The binder, a nanobody, covers a largely helical surface of a GSKIP domain-containing protein from Harpellales. This surface mixes hydrophobic and charged side chains and runs to the end of the sequence shown, which may be one domain of the protein.

Target: MFSANDELNETIKEHLYGISTCKMIELKDGNARALLKLLEGDELLIELSEKYYRIIEIKNSNNPNLFKLNYNYESLTALLRDSSMKFQDQMYKELVSKLEKFA

Starting nanobody: EVQLVESGGGLVQPGGSLRLSCAASGYSISFLSVGWYRQAPGKGREFVAAIDTDGYPFYADSVKGRFTISRDNSKNTVYLQMNSLRAEDTAVYYCAALNEGPEIRTYWGQGTQVTVSS

Co-folded model of the target and the binder:
């Protein structure tokens, strides 16, 4: 029994290695929202609705044209990868760290 | 018991190309992130490239634009296409795989020698 709020929360936990902070905004309409602060410092309001992740508002950014507002991403990973170069760096570090730690 | 076998190494002149293969057995690579490391004599092991289960590639800065990693899940094999080879690419190349199941496990091949020499 997984609500959209539970799904978004668990997915965000899996990506904490590559974001600065998050704050869940619980909804009762079958959708879920969270305020994400990227490692770059940008703040994005994201929404999980009907299996798609999207940026619905750019709360704080010096360069808001970098983001695709209301674009449907198939995963939070895809959204963060497209929106944050520092997240891409952390994906790299995370993969390499796992390979080397268990070698 | 995943086993990884590298092949395709050899002697090549600077500017040349080689394609390395990492053939897996005992497990499907569709569930694995797979990467390449290299080790030159007297040096530590160095990350080269990796490809995750979604097919997203990662490259060390020293090989970007020259090397391409790819996966063919139907052949249970990962490839490293190495173009524009340089003397500093000389090393033993190792395939490594990461299984992120309930217990994280890694697997390593025995290595294949790549020598770039004029």
């Amino acid at each position: 029994m997984f609500s959209a709020n539970d799904e978004l929360n668990e997915t965000i936990k899996e990506h904490l290695y590559g974001i600065s902070t998050c704050k869940m905004i619980e909804l009762k309409d079958g959708n879920a929202r969270a305020l994400l602060k990227l490692l770059e410092g940008d703040e994005l309001l994201i929404e999980l609705s009907e299996k798609y992740y999207r940026i619905i508002e750019i709360k704080n950014s010096n360069n808001p044209n970098l983001f695709k507002l209301n674009y449907n991403y198939e995963s939070l990973t895809a959204l963060l990868r497209d929106s944050s170069m520092k997240f891409q760096d952390q994906m790299y570090k995370e993969l390499v760290s796992k390979l080397e730690k268990f070698a | 018991e995943v086993q990884l076998v590298e092949s395709g190494g050899g002697l090549v002149q600077p500017g040349g190309s080689l394609r390395l293969s990492c053939a897996a057995s005992g497990y499907s690579i569709s569930f694995l992130s797979v990467g390449w490391y290299r080790q030159a004599p007297g040096k530590g092991r160095e990350f080269v490239a990796a490809i995750d289960t979604d097919g997203y590639p990662f490259y060390a800065d020293s090989v970007k634009g020259r090397f391409t990693i790819s996966r063919d899940n139907s052949k249970n094999t990962v490839y490293l296409q190495m173009n524009s080879l340089r003397a500093e690419d000389t090393a033993v190349y190792y395939c490594a795989a990461l299984n992120e199941g309930p217990e994280i496990r890694t697997y390593w091949g025995q290595g294949t020698q790549v020598t770039v020499s004029s």

All structures and binding changes here are computed predictions, not measurements. Residues are numbered sequentially along each chain, without an antibody numbering scheme. Each replacement is made in the binder and compared with the running best, initially the starting nanobody.

## Mutant 1

Problem: What does p.Phe58Leu do in CDR2?

Solution: Predicted affinity falls sharply. Phe58 rests against target Met91, Tyr92 and Leu95, whereas the mutant has no reliable bound structure. Leucine may be too small to cover this hydrophobic patch.

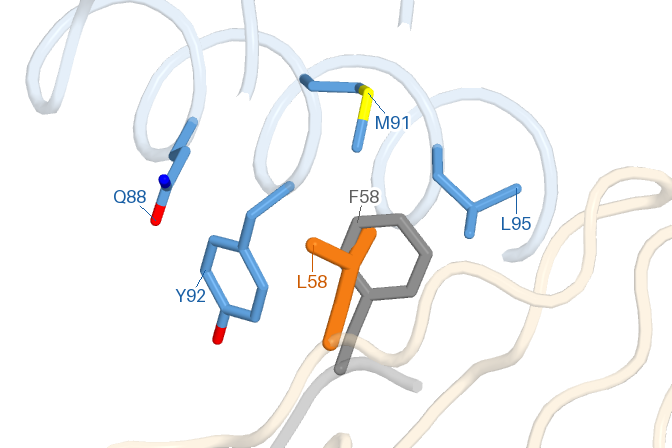
Binder p.Phe58Leu near target Met91, Tyr92 and Leu95, with the old side chain gray, the new one orange and target residues blue. Here and below, any dashes link polar atoms that lie close in one sampled model; the discussion ignores those that don't recur across predictions.

## Mutant 2

Problem: How does p.Leu98Met fare in CDR3?

Solution: The calculation strongly disfavors it. Binder Leu98 lies against target Lys98 and Leu99, but the methionine variant cannot be placed with confidence. Hydrophobicity alone seems insufficient here.

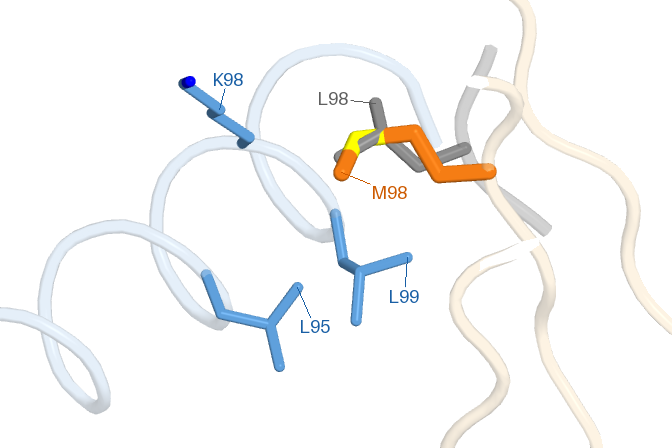
Binder p.Leu98Met near target Lys98 and Leu99.

## Mutant 3

Problem: What follows from p.Thr106Trp in CDR3?

Solution: It is expected to hurt badly. Thr106 touches target Leu99 and Phe102 and hydrogen-bonds to the backbone of Phe102 and Ala103. No dependable pose emerges with tryptophan, which lacks the hydroxyl and may be too bulky.

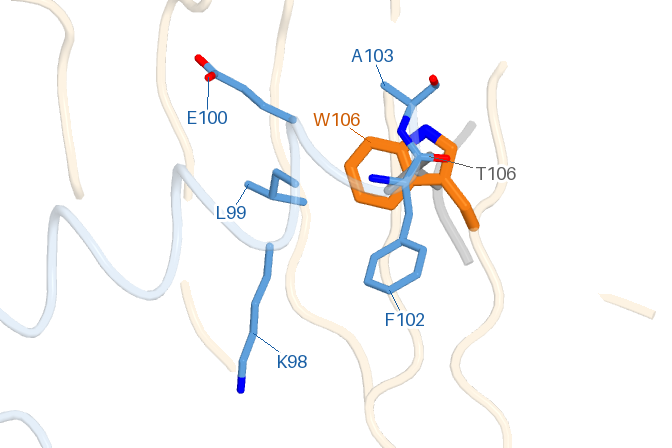
Binder p.Thr106Trp near target Leu99, Phe102 and Ala103.

## Mutant 4

Problem: What is the effect of p.Leu98Phe in CDR3?

Solution: It underperforms severely in silico. Leucine's fit against target Lys98 and Leu99 gives way to an uncertain binding mode. A rigid ring may be the wrong shape for this space.

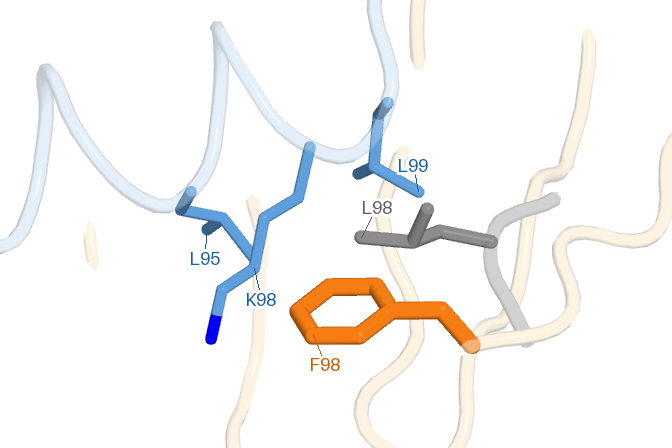
Binder p.Leu98Phe near target Lys98 and Leu99.

## Mutant 5

Problem: How does p.Tyr56Phe fare in CDR2?

Solution: Predicted affinity is essentially unchanged. The ring stays against target Arg81 and trades Met91 for Gln88, so the hydroxyl appears dispensable in this background. The starting nanobody remains the running best.

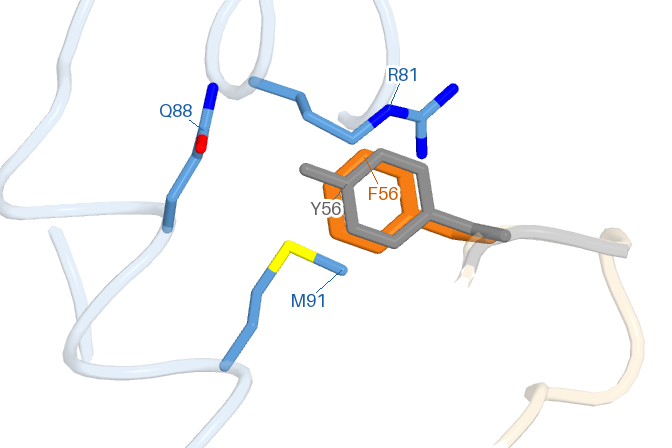
Binder p.Tyr56Phe near target Arg81, Gln88 and Met91.

## Mutant 6

Problem: What does p.Ile104Pro do in CDR3?

Solution: Predicted affinity rises, and this mutant becomes the running best. Like isoleucine, proline touches target Phe102, but its neighbors shift. Binder Leu98 now reaches Phe102 too. Binder Thr106 gives up its packing and side-chain hydrogen bond with Phe102, gaining a backbone-to-backbone bond there and a bond to the target's Leu99 backbone. Binder Ala50 loses touch with target Leu95. Proline restricts the backbone and may hold the loop in a better-fitting shape.

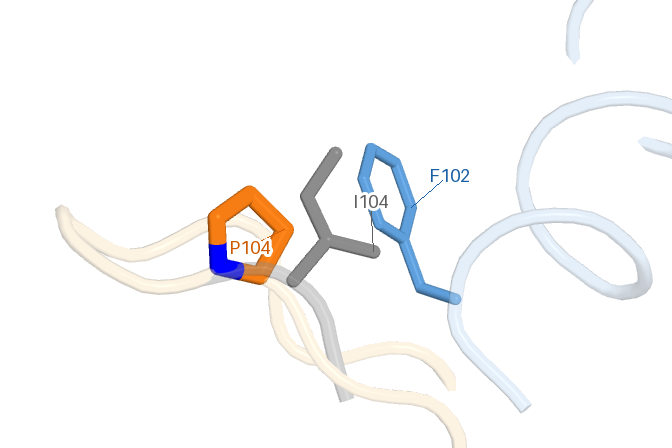
Binder p.Ile104Pro beside target Phe102.

## Mutant 7

Problem: What follows from p.Pro57Glu in CDR2?

Solution: The calculation favors it, so Glu57 joins Pro104 in the running best. Neither residue at position 57 contacts the target consistently, leaving no direct explanation. Binder Tyr56 does newly reach target Thr77, perhaps because removing proline lets the loop adjust.

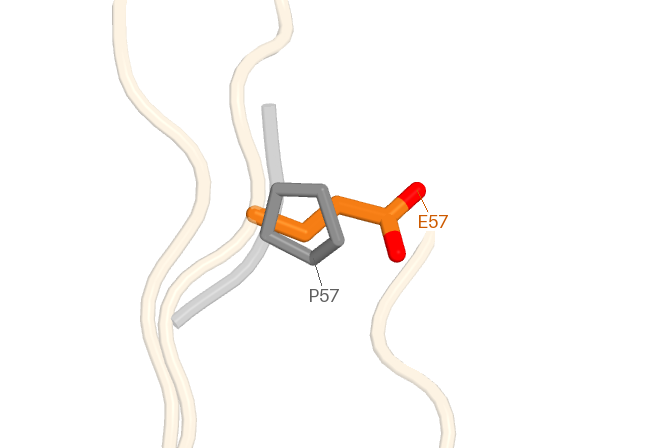
Binder p.Pro57Glu, with no target residue close enough to be drawn.

## Mutant 8

Problem: What is the effect of the CDR3 reversion p.Pro104Ile?

Solution: It is expected to hurt. Isoleucine still touches target Phe102, but binder Leu98 loses that contact, and binder Thr106 moves its hydrogen bond from the target's Leu99 backbone back to Phe102. This supports the idea that proline organizes its neighbors.

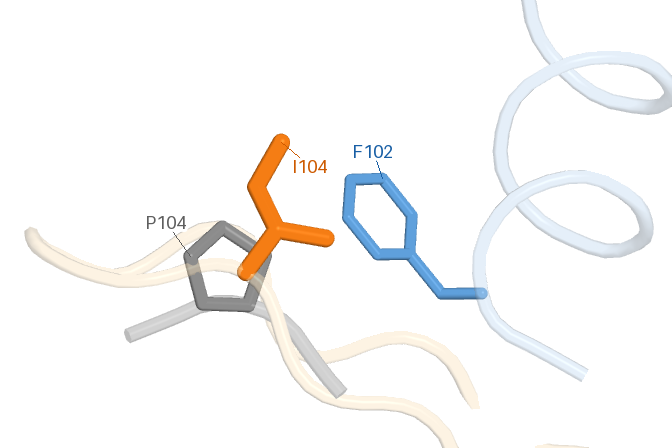
Binder p.Pro104Ile beside target Phe102.

## Mutant 9

Problem: How does p.Phe58Thr fare in CDR2?

Solution: Predicted affinity falls steeply. Threonine keeps target Tyr92 but loses Met91 and Leu95. A short, polar side chain apparently leaves much of the patch uncovered.

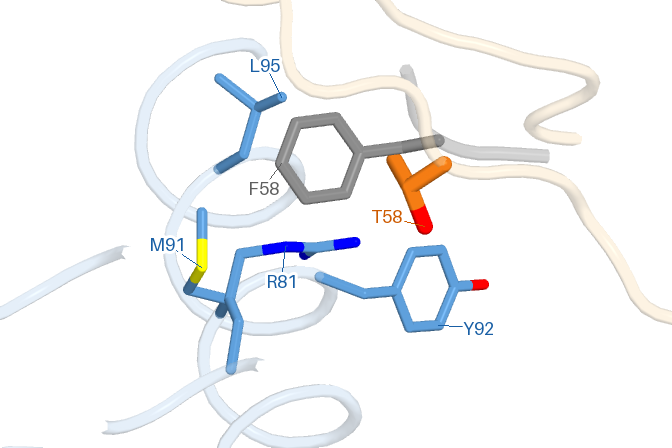
Binder p.Phe58Thr near target Met91, Tyr92 and Leu95.

## Mutant 10

Problem: What does p.Leu98Asp do in CDR3?

Solution: It is heavily disfavored by the calculation. Leucine nestles against target Lys98, Leu99 and Phe102, while aspartate yields no trustworthy complex. Burying a charge there probably costs more than the nearby lysine can repay.

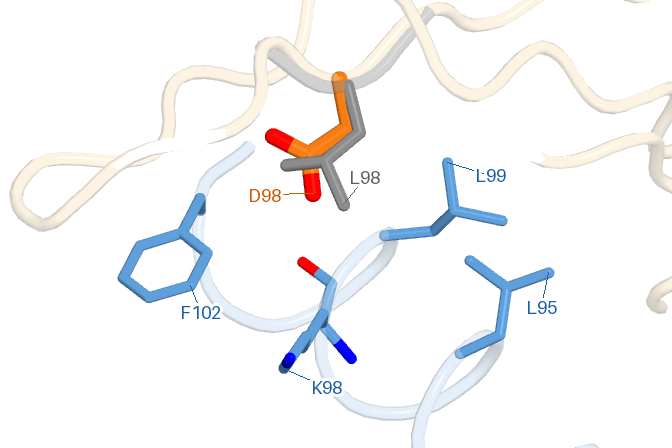
Binder p.Leu98Asp laid onto the earlier design's pose, near target Lys98, Leu99 and Phe102.

## Mutant 11

Problem: What follows from p.Thr106Ser in CDR3?

Solution: The mutant underperforms in silico. Serine hydrogen-bonds to the backbone of target Lys98 and Leu99 and touches Phe102. However, it loses threonine's packing on Leu99 and Ala103 and the backbone-to-backbone bond with Phe102. Threonine's methyl group probably helps seat the residue.

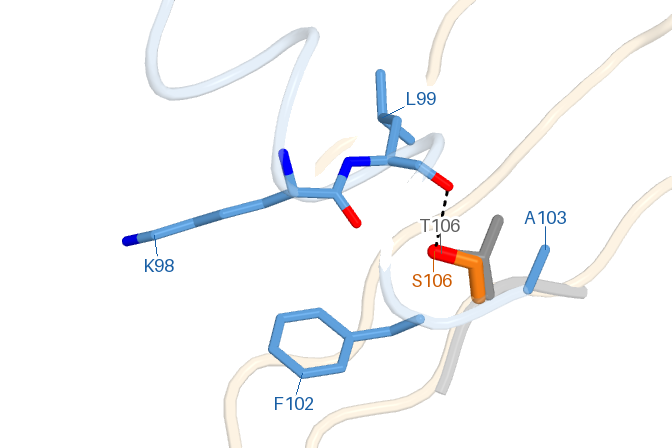
Binder p.Thr106Ser near target Lys98, Leu99, Phe102 and Ala103.

## Mutant 12

Problem: What is the effect of p.Phe58Val in CDR2?

Solution: A large fall in affinity is predicted. Valine retains only target Tyr92, and binder Leu98 loses target Leu99. Binder Ala50 and Asp52 gain contact with target Leu95, and binder Tyr56 hydrogen-bonds to target Ser75, but these gains do not seem to replace the ring.

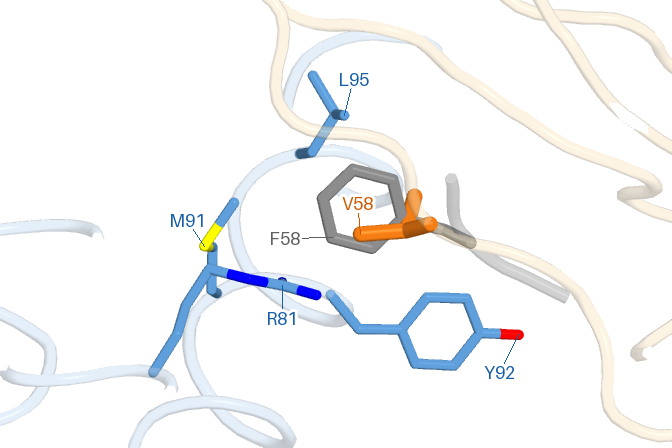
Binder p.Phe58Val near target Met91, Tyr92 and Leu95.

## Mutant 13

Problem: How does p.Asp52Ile fare in CDR2?

Solution: The calculation disfavors it. Aspartate only grazes target Met91, whereas isoleucine settles against Leu95, and binder Asp54 gains a salt bridge with target Arg81. Yet binder Tyr56 loses target Thr77 and Met91, which may outweigh both gains.

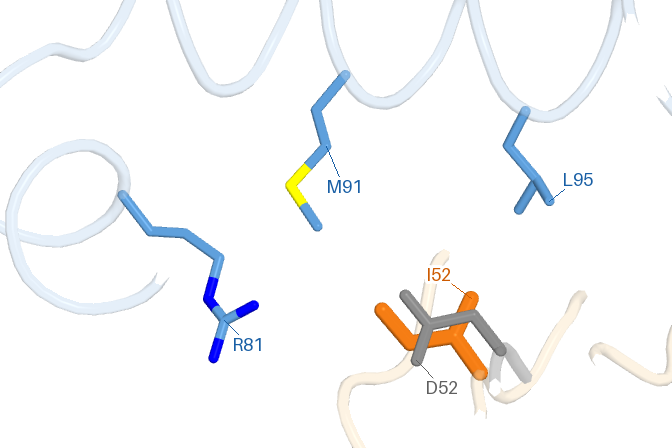
Binder p.Asp52Ile near target Arg81, Met91 and Leu95.

## Mutant 14

Problem: What does p.Leu98Ile do in CDR3?

Solution: Predicted affinity falls. Isoleucine keeps leucine's partners, target Lys98, Leu99 and Phe102, though binder Glu100 stops packing against that lysine. The contacts explain little, but branching closer to the backbone may disturb the fit.

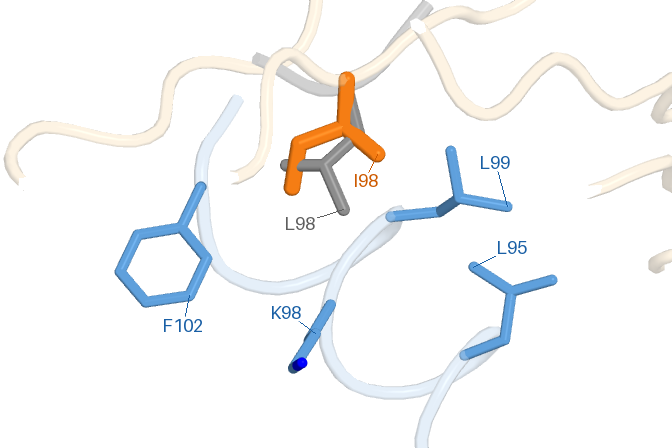
Binder p.Leu98Ile near target Lys98, Leu99 and Phe102.

## Mutant 15

Problem: What follows from p.Leu98Ser in CDR3?

Solution: It is expected to hurt greatly. Serine touches only target Lys98, probably leaving a gap beside Leu99 and Phe102. Binder Glu100 loses its packing on the lysine, and binder Thr106 its backbone bond with Phe102, although binder Ala50 regains target Leu95.

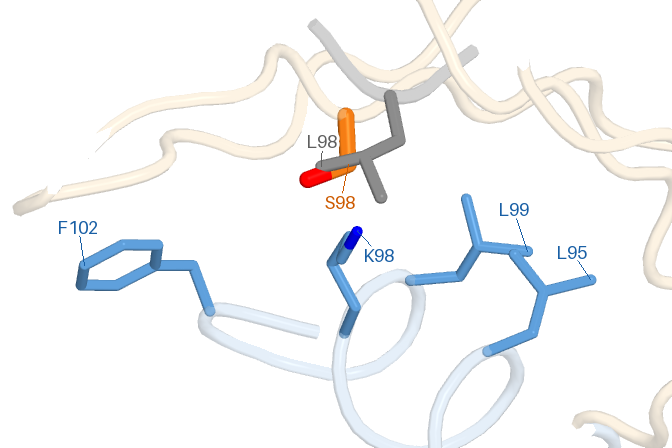
Binder p.Leu98Ser near target Lys98, Leu99 and Phe102.

## Mutant 16

Problem: How does p.Tyr56Phe fare in CDR2 with Glu57 and Pro104 present?

Solution: This time it underperforms in silico. Phenylalanine keeps target Arg81 but exchanges Thr77 and Met91 for Ala78. Tyrosine did not reach Thr77 in the starting design, so it may now have more to lose. A neutral replacement need not stay neutral in a new background.

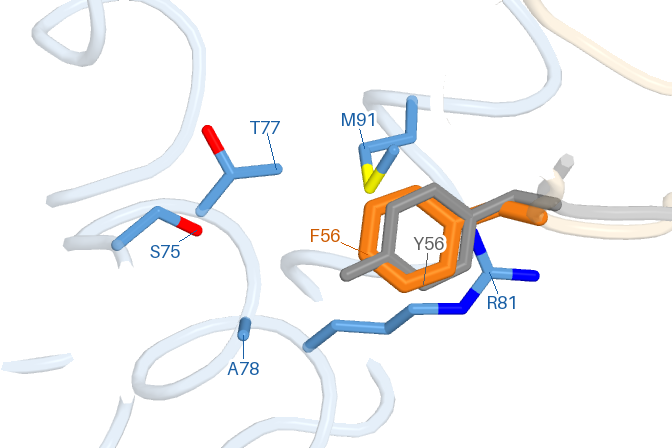
Binder p.Tyr56Phe near target Thr77, Ala78, Arg81 and Met91.

## Mutant 17

Problem: What is the effect of p.Pro104Phe in CDR3?

Solution: It is disfavored by the calculation. Both residues touch target Phe102, so the contacts do not account for the difference. As with isoleucine, losing proline's backbone constraint is a plausible cause.

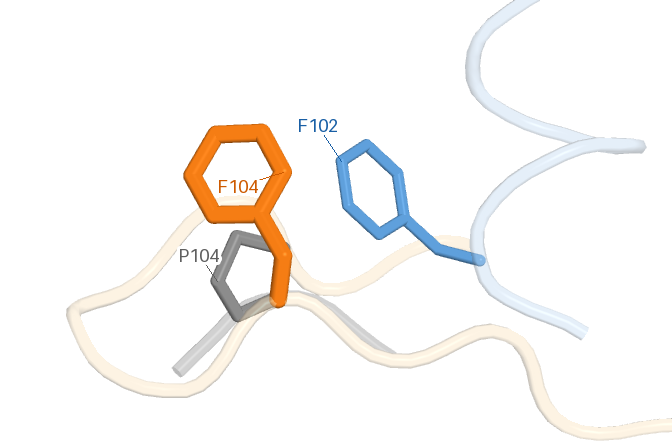
Binder p.Pro104Phe beside target Phe102.

## Mutant 18

Problem: What does p.Asp52Val do in CDR2?

Solution: Predicted affinity falls. As with isoleucine, a glancing contact with target Met91 gives way to packing on Leu95, and binder Asp54 pairs with target Arg81. Binder Tyr56 again loses target Thr77 and Met91, suggesting that a branched hydrophobic residue here displaces it.

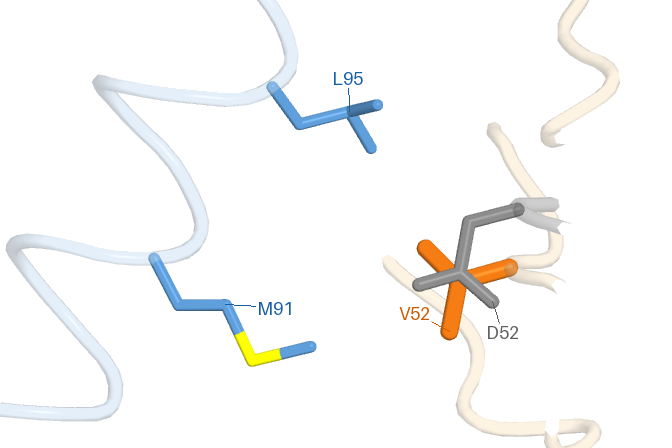
Binder p.Asp52Val near target Met91 and Leu95.

## Mutant 19

Problem: How does p.Thr106Ala fare in CDR3?

Solution: The calculation strongly disfavors it. Alanine merely touches target Phe102, losing threonine's hydrogen bonds and its packing on Leu99 and Ala103. Binder Tyr37 also loses its hydrogen bond to target Glu100. The milder outcome with serine suggests that the hydroxyl matters.

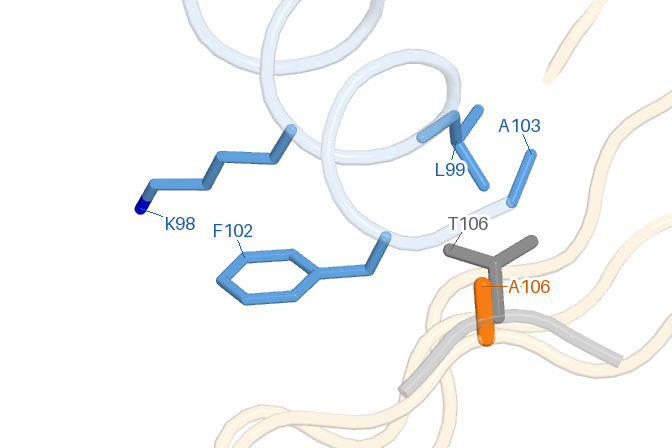
Binder p.Thr106Ala near target Leu99, Phe102 and Ala103.

## The final design

The best design overall carries p.Pro57Glu and p.Ile104Pro. It far outperforms the starting nanobody in silico, and its modelled interface is moderately confident.

Final nanobody: EVQLVESGGGLVQPGGSLRLSCAASGYSISFLSVGWYRQAPGKGREFVAAIDTDGYEFYADSVKGRFTISRDNSKNTVYLQMNSLRAEDTAVYYCAALNEGPEPRTYWGQGTQVTVSS

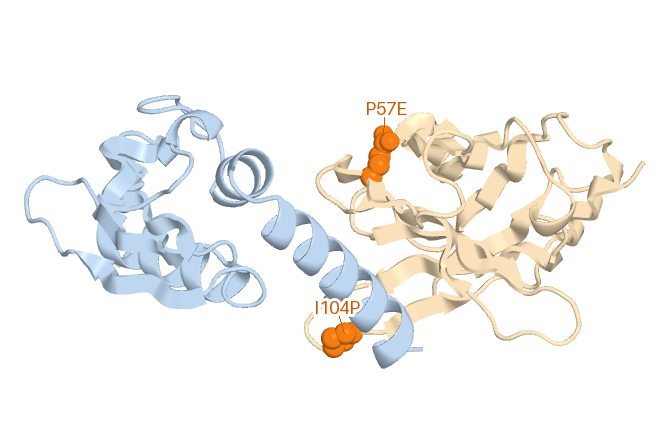
The final complex, with the target pale blue, the binder pale orange and the side chains that differ from the start as orange spheres.

## What the target wants

In CDR2, the predictions favor a broad aromatic ring, Phe58, over target Met91, Tyr92 and Leu95, and Tyr56 against target Thr77, Arg81 and Met91. In CDR3, they favor leucine's particular shape at binder position 98, against target Lys98, Leu99 and Phe102. Binder Thr106 supplies both close packing and hydrogen bonds to the target's backbone. Proline is preferred at binder position 104 and glutamate over proline at 57, probably through loop shape.

Other contacts are present but untested. Binder Glu100 forms a salt bridge with target Lys98. In the framework, Tyr37 hydrogen-bonds to target Glu100, Phe47 lies against target Tyr92 and Val96, and Trp108 meets target Ala103.

The predictions argue against shrinking binder Phe58, changing the shape or polarity of Leu98, making Thr106 larger or smaller, removing the Tyr56 hydroxyl in the final design, or putting a branched hydrophobic residue in place of Asp52.